The target is a bacterial YCII-related domain-containing protein, or possibly one domain of it.

Target sequence: MAQEFMFYIRNSGDAKAALSDDEHLKFIKQCEVYIGQLKSEGKLVAAQPIIREGVVIRKVNNEWTEESIDPTKEVQVGYYHIIADSMSEAVEIAKRNPEFEYVSSASIEIRPVKTKEEQTDFEYPK

The binder is a helical miniprotein of 64 residues.

Starting sequence: SMTEREQVRAFYAFIEANRDFFGDYGIKLLRALRRILDGEATLDSLSSLDKIFFEAYVDFTRAQ

Modelled complex:
């Protein structure tokens, strides 16, 4: 039975600074190959690179706070929304990701997606 | 060589299968690859970007 997983791609700041322009372009093109193959296999719902900028908001004592993310630390730089038959298959799909070949600090957090709320039968939109 | 020609054919098939991702760029690349497959051009005729893309494809598929 097919399941859905999120891949959260993270790396440390300046992780790609050592790459030449051609190496960086080759990395980008390998990501496009990875995406295209997953689409062809029917395993991709969506994927996006995420810019290394942003804010975190919180509500503390009924007041809003806002802090910028620190771009020099480990930051999420992309996501994939994946279809796989098991966590084991999702892990094998994740291991194919080019980030691991180009970025030594790379990690992928793999999380199962809840597509339906069991108690209410609500189906989350895609 | 036969290996290189097989790689070009596989790359062509990959771009063709994913042309909705690659748009007009993909159409131009397929035309350039077709000339190579037909013996009318060589890999050296590809733009710098297309050469990098071909190398990325080959390296990615080998690492599988």
């Amino acid at each position: 039975m097919a399941q859905e997983f999120m891949f959260y791609i993270r790396n440390s700041g300046d992780a790609k600074a050592a790459l030449s322009d051609d190496e960086h372009l080759k990395f980008i093109k390998q990501c496009e190959v990875y995406i295209g193959q997953l689409k062809s296999e029917g395993k991709l719902v969506a994927a996006q690179p995420i810019i290394r900028e942003g804010v975190v908001i919180r509500k503390v004592n009924n007041e809003w706070t806002e802090e910028s993310i620190d771009p020099t630390k480990e930051v999420q730089v992309g996501y994939y929304h994946i279809i796989a038959d098991s966590m084991s298959e999702a892990v094998e799909i994740a291991k194919r990701n080019p980030e691991f070949e180009y970025v030594s600090s790379a990690s992928i957090e793999i999380r199962p997606v809840k597509t339906k709320e069991e108690q209410t039968d609500f189906e989350y939109p895609k | 060589s036969m290996t290189e020609r097989e790689q070009v054919r596989a790359f062509y098939a990959f771009i063709e299968a994913n042309r909705d991702f690659f748009g007009d760029y993909g159409i131009k690349l397929l035309r350039a690859l077709r000339r190579i497959l037909d013996g009318e051009a060589t890999l050296d005729s590809l733009s710098s970007l297309d050469k990098i893309f071909f190398e990325a494809y080959v390296d990615f598929t080998r690492a599988q």

The site is a helical stretch of the target from Asp22 to Ser40, together with Arg96 and Pro98. Nonpolar surface around Val33 and Gly36 lies between the positive charges of Lys26 and Lys29 at one end and Lys39 at the other. Every structure and outcome here reflects a computer model's view of the interface, with nothing measured in a lab. Each variant is made from and compared with the current lead, initially the starting design.

## Position 20

Binder Asp20 forms a salt bridge with target Lys39. With histidine in place of Asp20, is the variant expected to keep, gain or lose binding?

Result: It is predicted to lose a great deal. His20 finds no steady partner, and binder Phe22 and Ile52 also lose contacts, probably because a largely neutral side chain cannot replace the charged anchor.

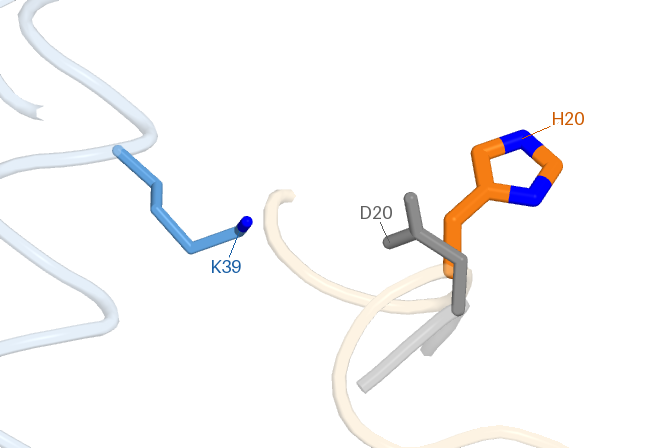
Histidine in place of Asp20 near target Lys39, with the old side chain gray, the new one orange and target residues blue. Dashes in these pictures mark polar contacts in a single prediction; the description keeps to bonds found in a majority of the models.

## Position 56

Binder Ala56 rests against target Lys29 and Gln30. Does leucine in place of Ala56 affect binding?

Result: It seems to: predicted binding weakens sharply. The binder can no longer be placed reliably, suggesting too little room for leucine between the helices.

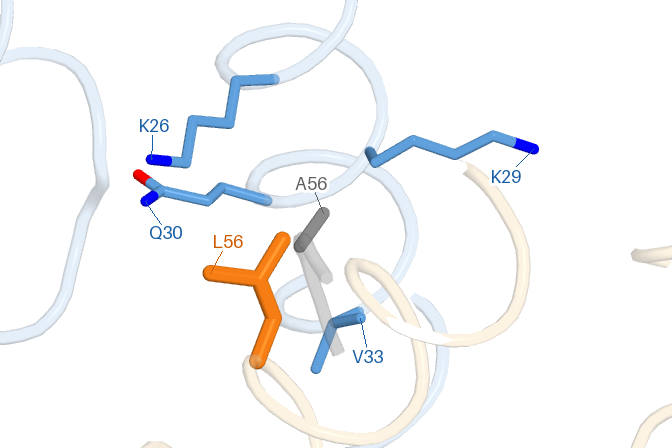
Leucine in place of Ala56, near target Lys29 and Gln30.

## Positions 14 and 21

Binder Phe14 touches target Val33 and Gly36, while Phe21 covers target Ile35, Gly36 and Lys39. Is tyrosine in place of Phe14, with valine in place of Phe21, a downgrade?

Result: Yes, a predicted downgrade. Tyr14 adds contact with target Gln37 and a hydrogen bond to the Glu32 backbone, but Val21 only grazes Lys39, and binder Phe22 leaves Glu32. Valine may be too small, though either swap could be responsible.

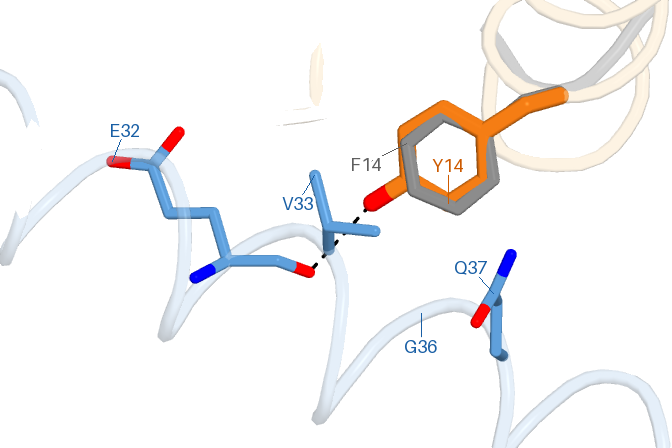
Tyrosine in place of Phe14, near target Glu32, Val33, Gly36 and Gln37.

## Positions 18 and 59

Binder Asn18 lies against target Gly36, and binder Asp59 pairs with target Lys26. Do tyrosine in place of Asn18 and tryptophan in place of Asp59 make a weaker binder?

Result: Yes, a much weaker one as modelled, with no dependable bound arrangement. Added bulk and the removal of a salt bridge are both plausible causes.

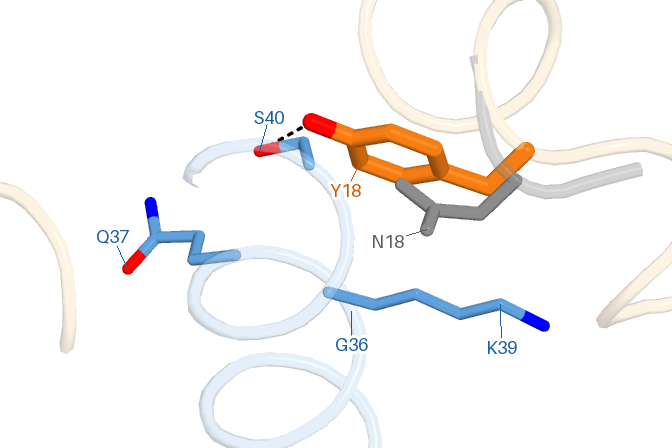
Tyrosine in place of Asn18, near target Gly36, Gln37, Lys39 and Ser40.

## Positions 22 and 60

Binder Phe22 touches target Glu32, while Phe60 nestles among target Gln30, Val33, Tyr34, Gln37 and Pro98. Would tyrosine in place of Phe22 and leucine in place of Phe60 hurt binding?

Result: Yes, they are predicted to hurt. Tyr22 hydrogen-bonds to Glu32, Leu60 misses Gln37, and binder Gln64 moves its hydrogen bond from target Arg96 to Gln37. The new bonds may not repay the lost packing.

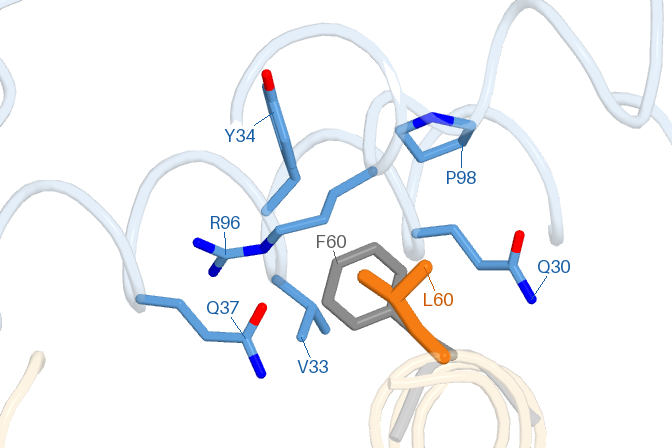
Leucine in place of Phe60, near target Gln30, Val33, Tyr34 and Pro98.

## Position 56 again

Is glycine in place of Ala56, the binder residue beside target Lys29 and Gln30, a gain or a loss?

Result: A large computed loss. The Gly56 backbone hydrogen-bonds to Gln30, but the packing disappears, as does binder Asp20's distant salt bridge. Alanine's methyl group probably fills a small space, and glycine may also loosen the helix.

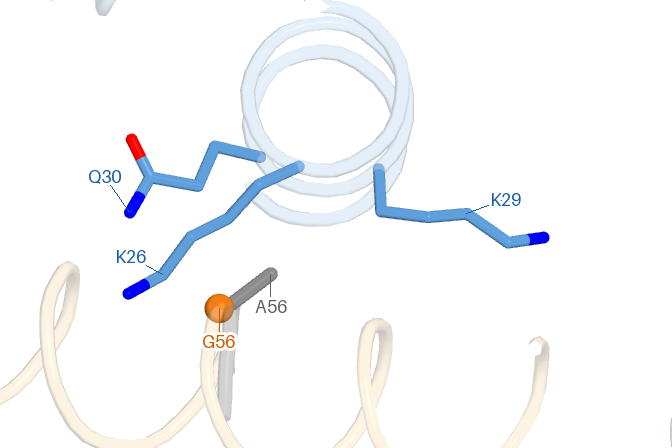
Glycine in place of Ala56, near target Lys26, Lys29 and Gln30.

## Position 20 again

Alanine in place of Asp20 removes the binder's charge opposite target Lys39. Should binding hold, rise or fall?

Result: It is expected to fall steeply, and the binder's placement becomes uncertain. Together with the histidine variant, this suggests that the salt bridge matters.

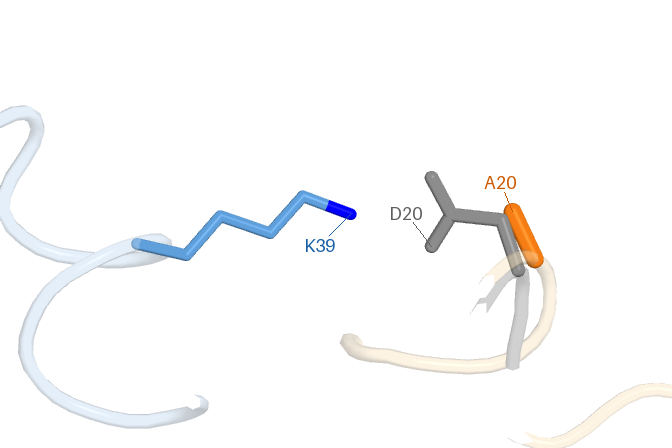
Alanine in place of Asp20, overlaid on the earlier design's pose near target Lys39.

## Position 55

Binder Glu55 only brushes target Lys26. Does phenylalanine in place of Glu55 make a difference?

Result: Apparently so: modelled binding is far weaker, and no convincing complex emerges. So slight a contact does not explain this, although the negative charge may help attract the target's lysines.

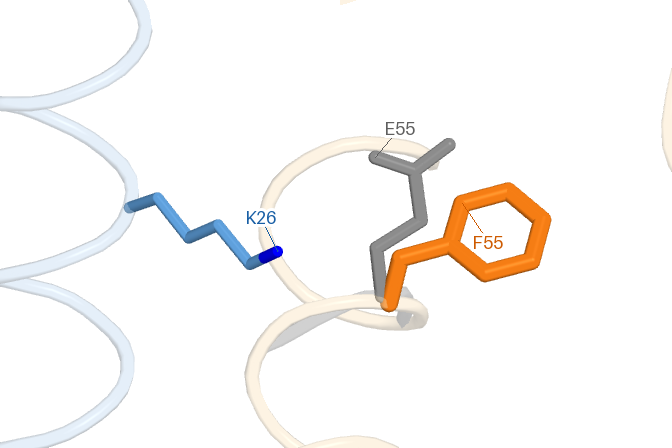
Phenylalanine in place of Glu55, overlaid on the earlier design's pose near target Lys26.

## Position 21

Phe21, on the binder's first helix, meets target Ile35, Gly36 and Lys39. Should isoleucine in place of Phe21 count as a downgrade?

Result: No, it is a predicted upgrade and becomes the current lead. Ile21 touches only Lys39, so the contacts do not explain the gain. Isoleucine may fit more comfortably than the ring while reaching further than valine.

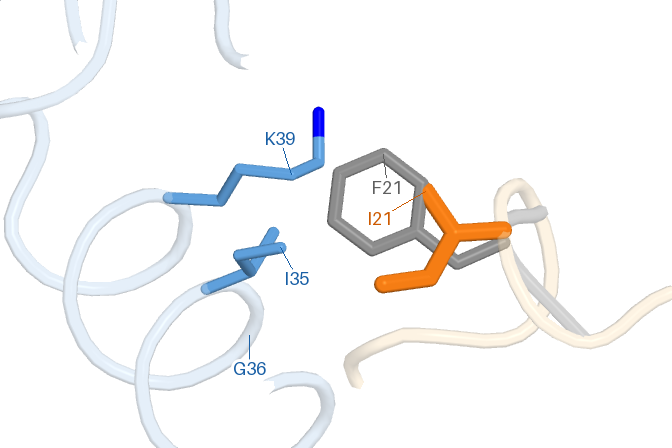
Isoleucine in place of Phe21, near target Ile35, Gly36 and Lys39.

## Positions 56 and 57

Binder Ala56 abuts target Lys29 and Gln30, and its neighbour Tyr57 leans on target Val33. Do glutamate in place of Ala56 and phenylalanine in place of Tyr57 weaken binding?

Result: Yes, predicted binding is much weaker, with no trustworthy placement. Crowding at 56 would match the leucine variant, but the missing tyrosine hydroxyl could contribute.

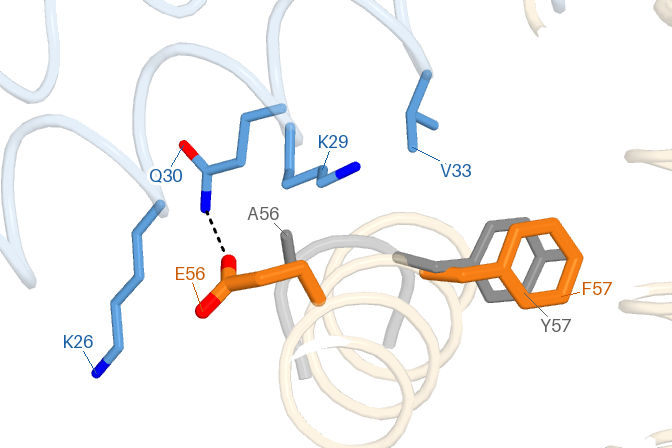
Glutamate in place of Ala56 and phenylalanine in place of Tyr57, near target Lys29, Gln30 and Val33.

## Positions 25 and 60

Binder Tyr25 hardly reaches target Lys29, whereas Phe60 spans the target patch from Gln30 to Pro98. Would phenylalanine in place of Tyr25 and leucine in place of Phe60 hurt?

Result: Yes, they are predicted to hurt badly. Phe25 stays marginal, Leu60 retains only target Val33 and Tyr34, and binder Gln64 loses its hydrogen bond to target Arg96. Both Leu60 variants fare poorly, hinting that a ring belongs here, though neither isolates that swap.

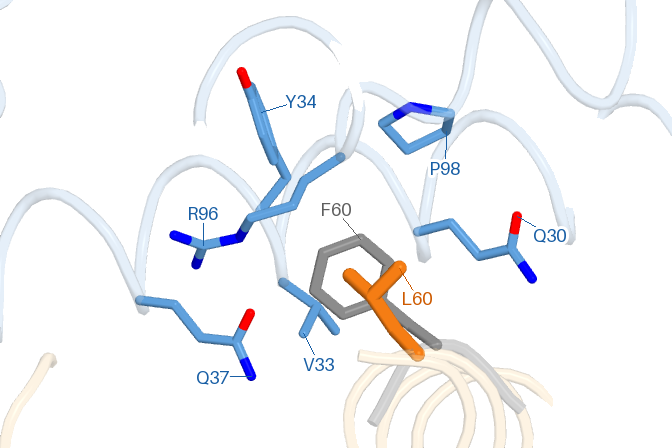
Leucine in place of Phe60, near target Val33, Tyr34, Arg96 and Pro98.

## Positions 49 and 53

Binder Leu49 contacts target Leu25 and Lys29, while Phe53 now contacts target Lys29 and Val33. Is glutamate in place of Leu49, with isoleucine in place of Phe53, a gain or a loss?

Result: A heavy predicted loss. Glu49 leaves Leu25 and forms a salt bridge with Lys29, and Ile53 keeps the ring's partners. Further along, binder Asp59 loses target Lys26 and binder Phe60 loses target Pro98, suggesting that the third helix shifts unfavorably.

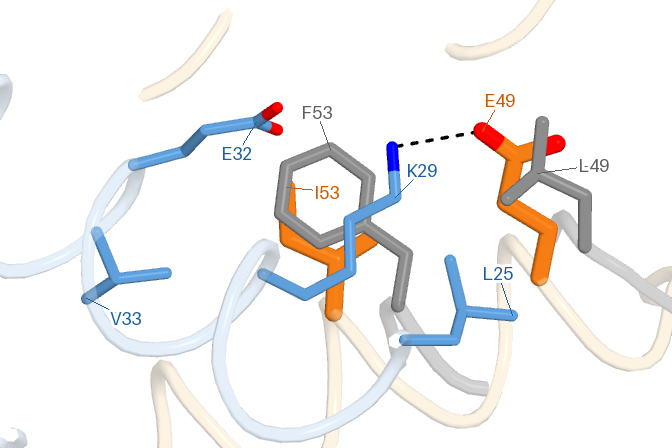
Glutamate in place of Leu49 and isoleucine in place of Phe53, near target Leu25, Lys29 and Val33.

## Positions 14 and 56

Binder Phe14 now covers target Val33, Gly36 and Gln37, and Ala56 faces target Lys29 and Gln30. With histidine in place of Phe14 and glutamine in place of Ala56, is binding kept, gained or lost?

Result: Much is expected to be lost, and the bound position is unclear. A more polar ring may suit Val33 poorly, glutamine may crowd the helices, or both.

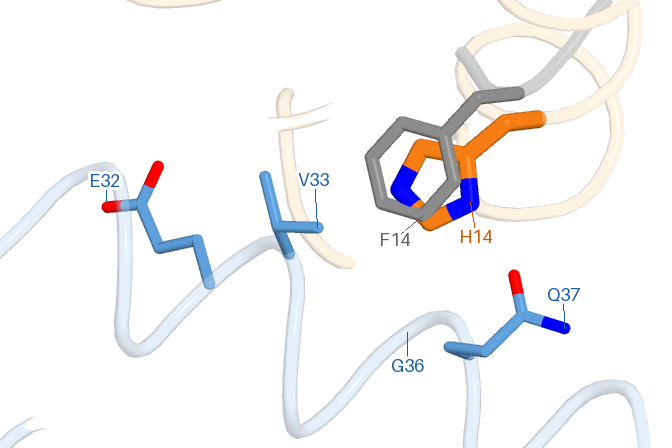
Histidine in place of Phe14, near target Val33, Gly36 and Gln37.

## Positions 49 and 60

Binder Leu49 touches target Leu25 and Lys29, and Phe60 occupies the patch around target Tyr34. Do glutamate in place of Leu49 and tyrosine in place of Phe60 affect binding?

Result: They seem to: predicted binding improves, and both swaps join Ile21 in the current lead. Glu49 touches only Leu25. Tyr60 keeps the ring's contacts except target Gln37 and hydrogen-bonds to the backbone of target Arg96, while binder Gln64 gives up its own bond to Arg96. The new hydroxyl is a plausible cause, but neither swap is tested alone.

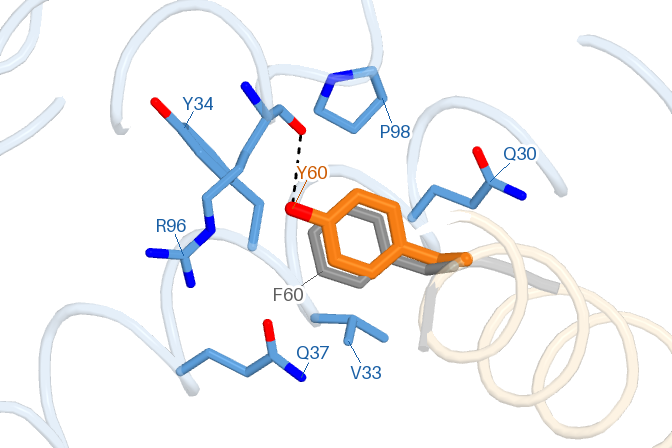
Tyrosine in place of Phe60, near target Val33, Tyr34, Arg96 and Pro98.

## Position 59

Binder Asp59 lies against target Lys26 in a salt bridge. Is glutamate in place of Asp59 a step down?

Result: No, essentially a lateral move as computed, so the current lead keeps Asp59. Glu59 preserves the bridge, and binder Ala56 gains contact with Lys26. The flexible lysine probably accommodates either acid.

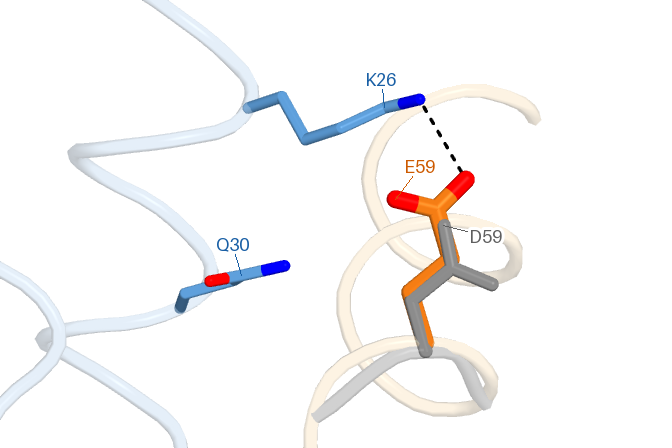
Glutamate in place of Asp59, near target Lys26 and Gln30.

## Position 55 again

Glu55 sits within the binder's third helix, just skimming target Lys26. Does proline in place of Glu55 make a weaker binder?

Result: Yes, far weaker in the prediction, with no reliable fit. Proline probably disrupts the helix, and like phenylalanine it removes a possibly useful charge.

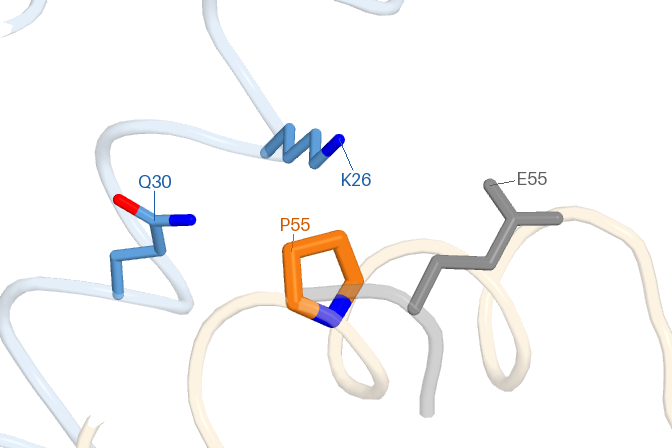
Proline in place of Glu55, overlaid on the earlier design's pose near target Lys26 and Gln30.

## Positions 49 and 56

Binder Glu49 rests on target Leu25, and Ala56 on target Lys29 and Gln30. Would proline in place of Glu49 and serine in place of Ala56 hurt?

Result: Yes, they are predicted to hurt greatly. Pro49 scarcely meets Leu25, and Ser56 keeps only Lys29. Both swaps thin the packing and may destabilize the helix, so the cause could be either.

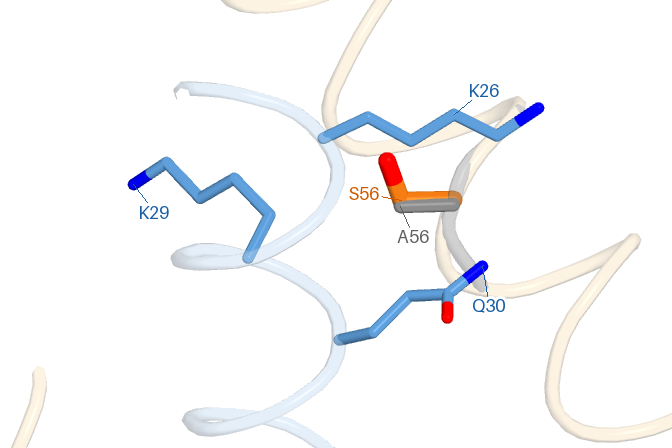
Serine in place of Ala56, near target Lys26, Lys29 and Gln30.

## What does this target want from a binder?

The best design carries isoleucine in place of Phe21, glutamate in place of Leu49 and tyrosine in place of Phe60. It is predicted to bind far better than the start, with a confidently modelled interface.

Final sequence: SMTEREQVRAFYAFIEANRDIFGDYGIKLLRALRRILDGEATLDSLSSEDKIFFEAYVDYTRAQ

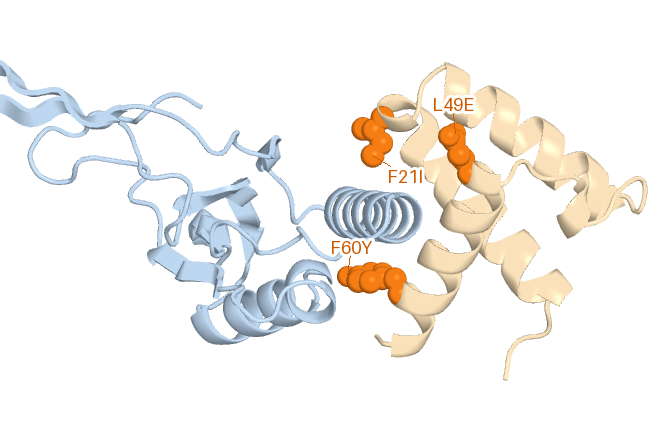
The final complex, with the target pale blue, the binder pale orange and the changed side chains as orange spheres.

The predictions favor a nonpolar centre flanked by acids. Binder Phe14, Tyr57 and Tyr60 surround target Val33, while Asp20 pairs with target Lys39 and either aspartate or glutamate at 59 pairs with target Lys26. They also favor isoleucine at binder position 21, alanine at 56 and an aromatic ring at 60, where tyrosine can reach the target's Arg96 backbone. Binder Asn18, Phe22, Glu49, Ile52 and Phe53 add packing, though their individual importance is untested.

The modelled outcomes argue against removing the acids at binder positions 20 and 55, making 56 larger or smaller, or putting proline in the third helix. A new hydrogen bond or salt bridge is no guarantee of a predicted gain, especially when packing or an existing charge pair is lost with it.